The binder covers a largely helical face of the core-binding domain of the tyrosine recombinase XerD from Rhizobium meliloti. Leucines, alanines and tyrosines form a nonpolar strip along this face, bordered by arginines, lysines and loops with exposed backbone.

Target sequence: DMSAAYVEAFLEMMSAERGAAANTLQSYERDLEDARSFLRSRGTGLTDASADDLRSYLSHLAGQGFKASSQARRLSALRQFYKFLY

The starting design is a 73-residue minibinder: PLTRRERLADILAVLLVHFLQAFEQALREAAGDKESEDYRFAKREYEAARRDLARTVSTPDGRRRIEARLAAQ

Modelled complex:
């Protein structure tokens, strides 16, 4: 619940302060929701997750067979989000 | 028990290590199209991550945190 509010605030910051294009914002939103959904299935959320939880998610992503560029974009979304929370 | 700030720092270390590795792979896959938005975006983010790495390892705590994540791979 609080995770959704933080994601919304993050996307607003990316739009207003960084000038992110609509496609980039949509991709970030999708990527963060995917991570949030995975973490919820493990009993946690984006804001409460541990480093081990995130490592588990990244292992899950590696198992999906995405192109390296797609993987890098997904990791960038997470990195920027957690920097925003820091 | 970790504070919120320590927990987030651990997460950022995990993401930083994985992102640098993913970027290196992305360069190999996009080697023939350095003009693509994917390549340019990844390269820009890679340079930012390199700066974050330098800053993180400039302290003993940050260096320890990065080393722990590399060893856990």
């Amino acid at each position: 619940d609080m995770s959704a509010a933080y994601v919304e605030a993050f996307l607003e910051m990316m739009s207003a302060e960084r000038g992110a294009a609509a496609n980039t914002l949509q991709s970030y939103e999708r990527d963060l929701e995917d991570a949030r959904s995975f973490l919820r299935s493990r009993g946690t959320g984006l804001t409460d997750a541990s480093a081990d939880d995130l490592r588990s998610y990244l292992s899950h992503l590696a198992g999906q067979g995405f192109k390296a560029s797609s993987q890098a974009r997904r990791l960038s979304a997470l990195r920027q989000f957690y920097k925003f929370l820091y | 028990p970790l504070t919120r700030r320590e927990r987030l720092a651990d997460i950022l270390a995990v993401l930083l290590v994985h992102f640098l590795q993913a970027f290196e792979q992305a360069l190999r896959e996009a080697a023939g199209d350095k003009e693509s938005e994917d390549y340019r975006f990844a390269k820009r983010e890679y340079e930012a991550a390199r700066r974050d790495l330098a800053r993180t390892v400039s302290t003993p705590d940050g260096r320890r945190r990065i080393e722990a994540r590399l060893a856990a791979q």

Its first helix runs along the strip, from target Tyr86 at one end to target Ala68 at the other, while its second helix offers acidic side chains to the basic border. All structures here are computer models, and every effect on binding is calculated from them rather than measured. Each mutant is built on and compared with the reference, meaning the best design so far, which is initially the starting sequence.

## Mutant 1: H18V

Binder His18, in the first helix, rests against target Leu58 and Leu75. With valine in its place, computed binding stays about level, and the reference stands. Valine reaches both leucines too, which may explain the tolerance, although binder Ala22 and Ala26 lose touch with target Ala72 and Ser69, respectively.

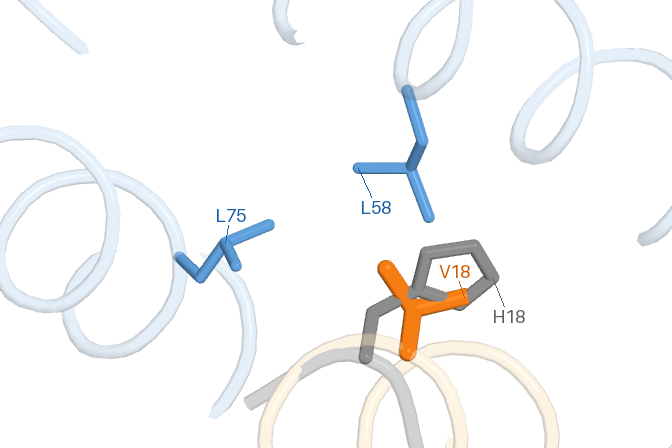
H18V beside target Leu58 and Leu75, with the old side chain in gray, the new one in orange and target residues in blue. Only one of the repeated predictions is pictured each time, with dashes for its possible hydrogen bonds; some don't hold up in repeat predictions, and the text doesn't count them.

## Mutant 2: E29D

Further along the first helix, Glu29 lies against target Ala68 and hydrogen-bonds to its backbone. Shortening it to aspartate makes no appreciable difference to predicted binding. Asp29 keeps the charge but only grazes Ala68, suggesting that the hydrogen bond contributes little.

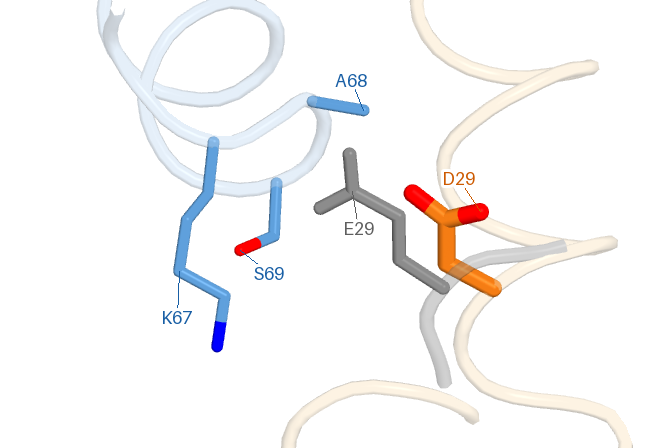
E29D with target Lys67, Ala68 and Ser69.

## Mutant 3: A49Y

This replacement puts tyrosine in the second helix, where binder Ala49 just brushes target Arg79. The mutant is predicted to bind about as well as the reference. The ring finds no stable partner on the target, so its bulk probably goes unused, while contacts elsewhere show both gains and losses.

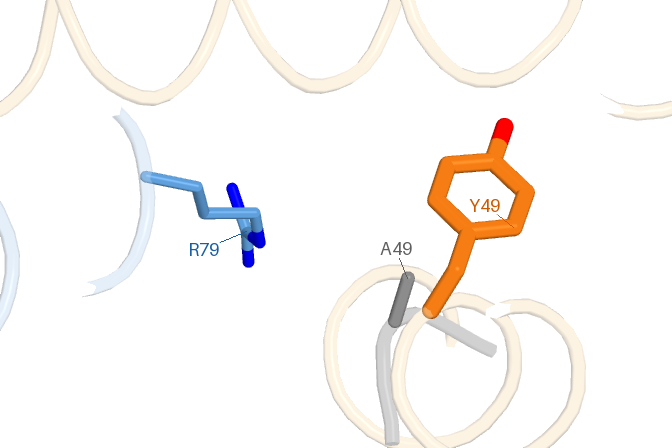
A49Y near target Arg79.

## Mutant 4: R69V

Binder Arg69, in the third helix, holds its positive charge close to that of target Arg55. When valine replaces it, the modelled interface improves, and this mutant becomes the reference. Val69 has only marginal contact with Arg55, so the likely benefit is relief of charge repulsion. A replacement can help without adding any attraction of its own.

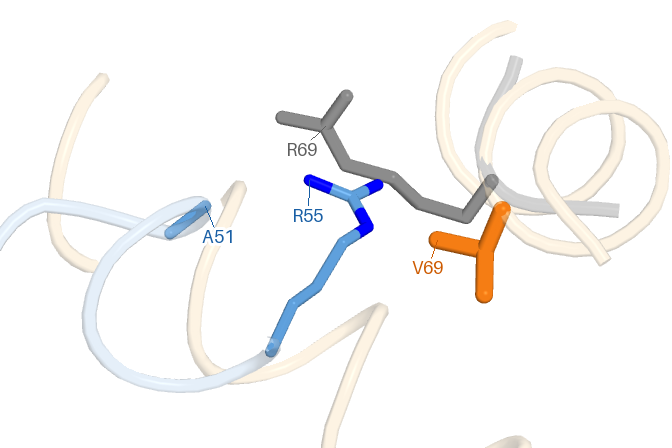
R69V with target Ala51 and Arg55.

## Mutant 5: E29Y

Binder Glu29, still hydrogen-bonded to the backbone of target Ala68, now becomes tyrosine. Computed binding holds steady, and glutamate stays. Tyr29 makes no lasting target contact and binder Gln25 leaves Ala68, while binder Glu45 gains a hydrogen bond to target Ser76. As with aspartate, the bond from position 29 appears dispensable.

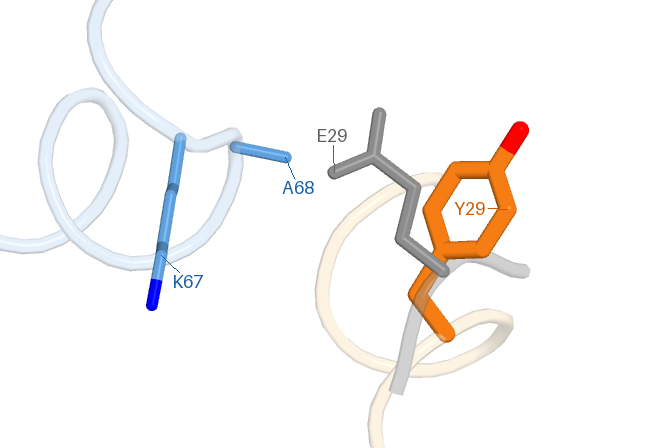
E29Y beside target Lys67 and Ala68.

## Mutant 6: F41Y

In the reference, Phe41 of the second helix skims target Thr24 and Tyr28. Adding a hydroxyl to make tyrosine leaves the modelled interface about as good as before. Tyr41 lies against target Arg73, but phenylalanine does so too in the starting model, so the hydroxyl seems to offer nothing new.

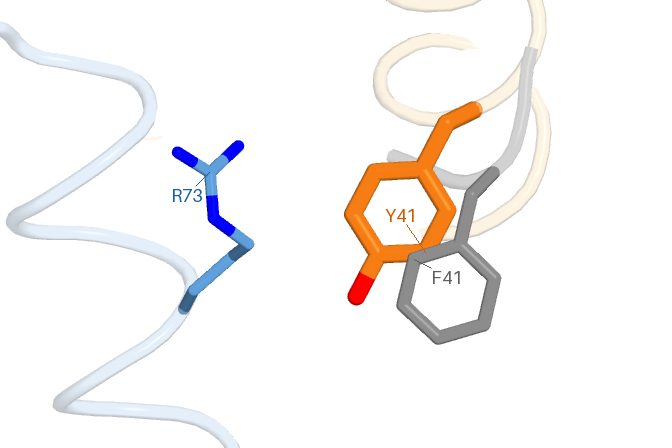
F41Y near target Arg73, with the old binder superimposed on the new pose.

## Mutant 7: R4M

Methionine replaces binder Arg4, which hydrogen-bonds to the backbone of target Leu85 from the start of the first helix. Predicted binding is essentially unchanged. Met4 has no persistent contact with the target; a hydrogen bond at the rim, where water competes for it, may be worth little.

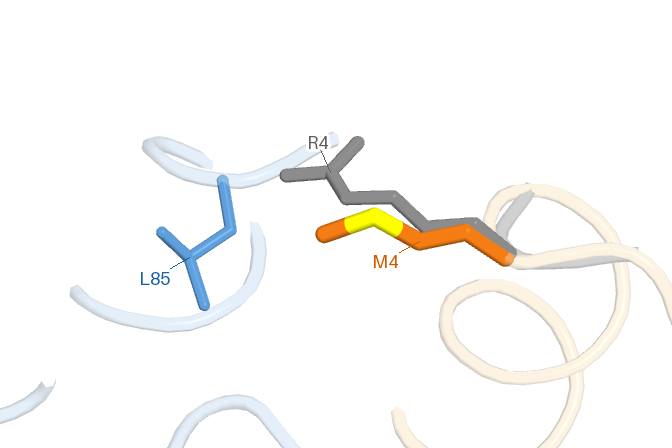
R4M beside target Leu85.

## Mutant 8: F19Y

Binder Phe19, midway along the first helix, sits against target Ala72, Leu75 and Ser76. With tyrosine here, the design is predicted to bind better and takes over as the reference. Tyr19 keeps those contacts and also reaches target Arg79. The ring probably preserves the nonpolar fit while its polar tip suits the charged border, though no hydrogen bond from the hydroxyl is seen.

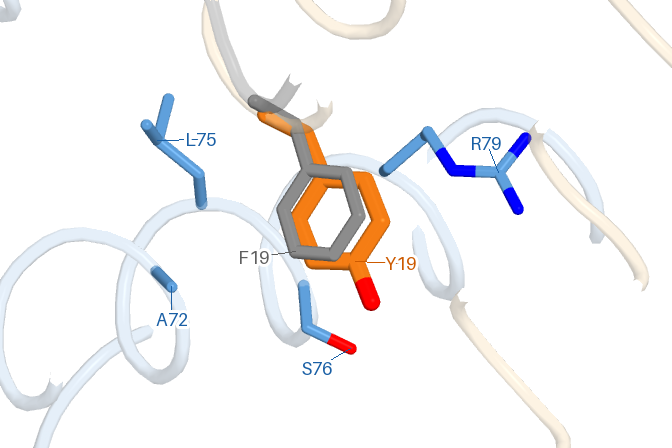
F19Y among target Ala72, Leu75, Ser76 and Arg79.

## Mutant 9: L8S

Leu8 of the first helix nestles among target Tyr82, Leu85 and Tyr86. On replacement with serine, computed binding goes down, so leucine stays. Ser8 touches only Tyr86, and neighbouring binder Arg7 loses its hydrogen bond to the backbone of target Ala49 and its contact with Ser50. A small polar side chain probably leaves this hydrophobic patch poorly covered.

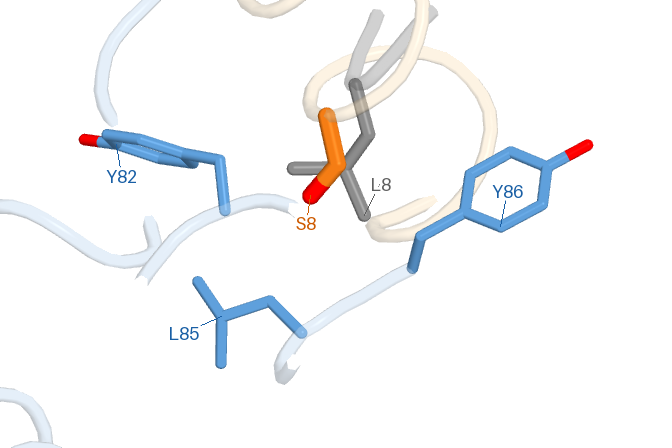
L8S with target Tyr82, Leu85 and Tyr86.

## Mutant 10: F23L

Leucine replaces Phe23, a first-helix residue in contact with target Ala72. Computed binding goes up, and the replacement joins the reference. Leu23 touches the same alanine, so the contact changes lie elsewhere: binder Leu15 gains target Leu58 and binder Glu29 engages target Ala68, while binder Leu16, Ala22 and Phe41 lose contacts. The smaller side chain may let the helix settle more comfortably, but these mixed shifts do not establish a cause.

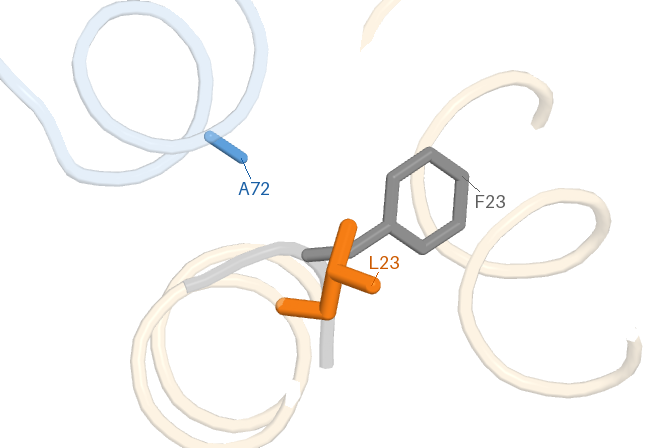
F23L beside target Ala72.

## Mutant 11: R5Y

Arg5, early in the first helix, leans on target Tyr86 and hydrogen-bonds to it. Tyrosine at this position is predicted to bind about equally well and is not adopted. It keeps the contact without the hydrogen bond, which suggests another rim bond of limited value.

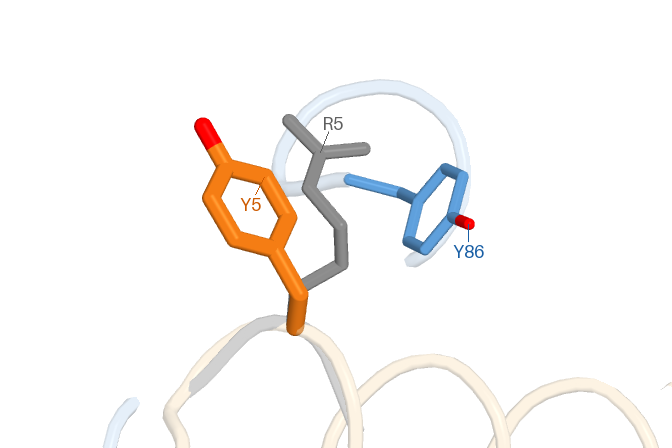
R5Y next to target Tyr86.

## Mutant 12: H18F

Binder His18, against target Leu58 and Leu75, becomes phenylalanine. The modelled interface neither improves nor deteriorates noticeably. Phe18 retains both leucines and extends to target Arg55, so touching more of the target does not necessarily raise predicted affinity.

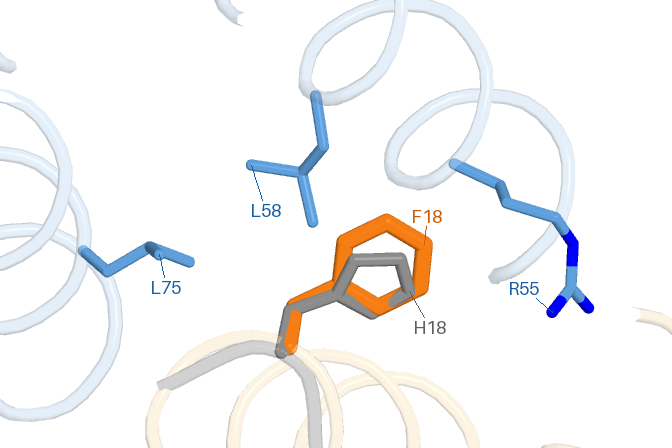
H18F with target Arg55, Leu58 and Leu75.

## Mutant 13: Y19R

Arginine replaces binder Tyr19, whose side chain spans target Ala72, Leu75, Ser76 and Arg79. The modelled interface deteriorates, and the reference keeps tyrosine. Arg19 holds only Leu75 and Ser76. Binder Leu12 and Leu16 pick up target Arg79, but binder Asp38 loses its salt bridge to target Lys67 and its hydrogen bond to Ser69. Losing the ring and bringing positive charge to a basic region are both plausible causes.

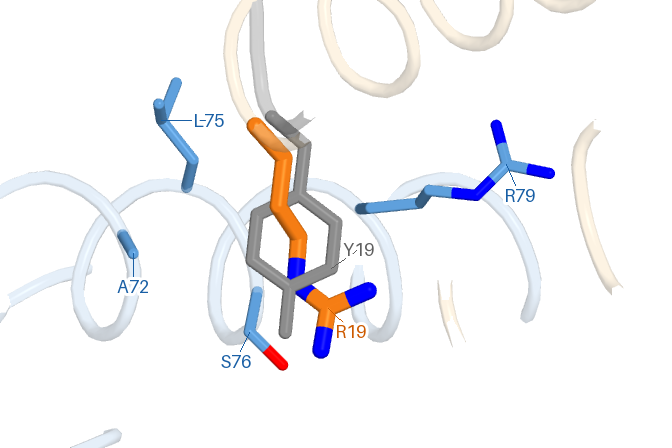
Y19R among target Ala72, Leu75, Ser76 and Arg79.

## Mutant 14: R4E

Glutamate reverses the charge of binder Arg4, the hydrogen-bond donor to the backbone of target Leu85. Computed binding hardly moves. Like methionine, Glu4 makes no sustained target contact, which supports the view that this position matters little.

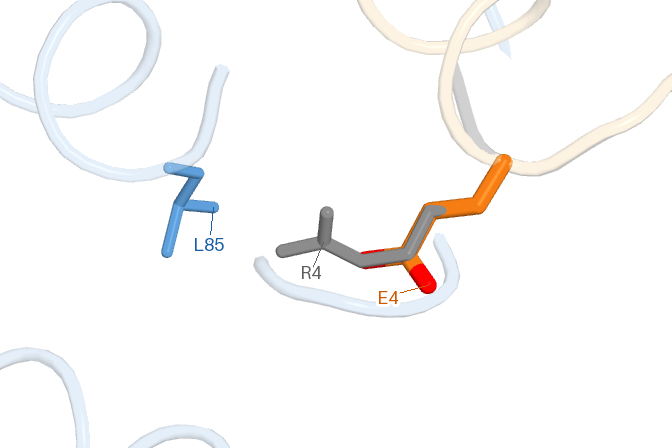
R4E near target Leu85.

## Mutant 15: I11K

Ile11 of the first helix contacts target Ser50, Ala51, Leu54 and Tyr82. Exchanging it for lysine leaves predicted binding about where it was, and isoleucine remains. Lys11 keeps all but Ala51 and hydrogen-bonds to the backbone of target Ala49, while binder Arg7 loses its bonds to that loop. Lysine's long hydrocarbon stem probably stands in for isoleucine, and its tip seems merely to take over from Arg7.

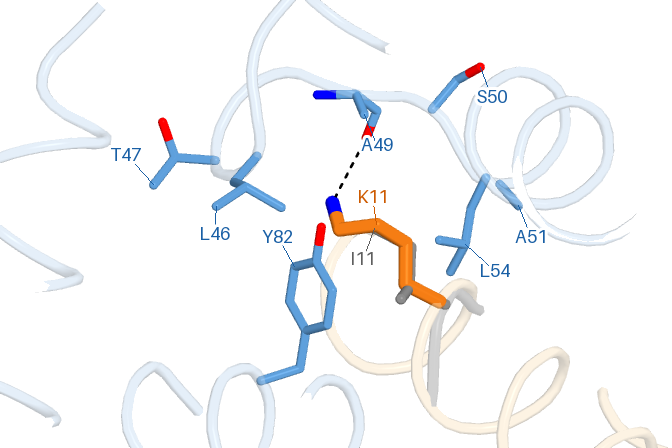
I11K with target Thr47, Ala49, Ser50, Ala51, Leu54 and Tyr82.

## Mutant 16: H18V

Valine again replaces binder His18, which still touches target Leu58 and Leu75 in the current reference. Computed binding is once more about the same, so histidine stays. Val18 keeps both contacts, suggesting that the intervening replacements have not altered what this position needs.

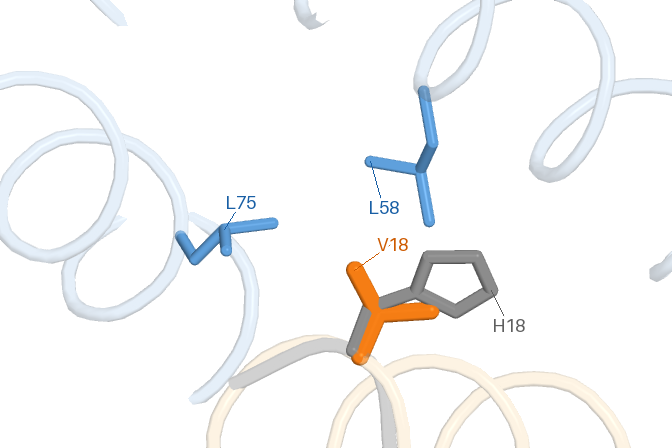
H18V beside target Leu58 and Leu75.

## The resulting design

The best design of the series carries R69V, F19Y and F23L: PLTRRERLADILAVLLVHYLQALEQALREAAGDKESEDYRFAKREYEAARRDLARTVSTPDGRRRIEAVLAAQ

It is predicted to bind far better than the starting design, and its interface is modelled with confidence.

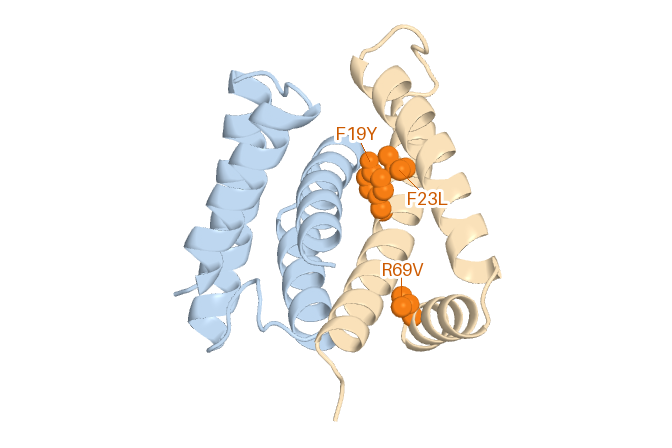
The whole final complex, with the target in pale blue, the binder in pale orange and side chains that differ from the start as orange spheres.

## What this target wants from a binder

The predictions favor a helix that lays nonpolar side chains along the target's strip. Binder position 8 prefers leucine to a small polar residue against target Tyr82, Leu85 and Tyr86. Position 19 favors an aromatic ring, with tyrosine ahead of phenylalanine, between target Ala72 and Arg79. Position 23 does better with leucine than phenylalanine over target Ala72. Binder Leu12 and Leu15 complete the core, while binder Asp38 pairs with target Lys67 and Arg73, and binder Asp52 with target Arg79 and Lys83. These last four binder positions are never varied, so their importance is inferred from contacts alone.

Other binder positions allow more freedom. Position 18 accepts histidine, valine or phenylalanine, position 11 accepts lysine as well as isoleucine, and the hydrogen bonds from positions 4, 5 and 29 can each be lost at little computed cost. What the predictions disfavor is serine at position 8 and arginine at positions 19 and 69, which argues for keeping the hydrophobic patch covered and positive charge away from target Arg55 and Arg79.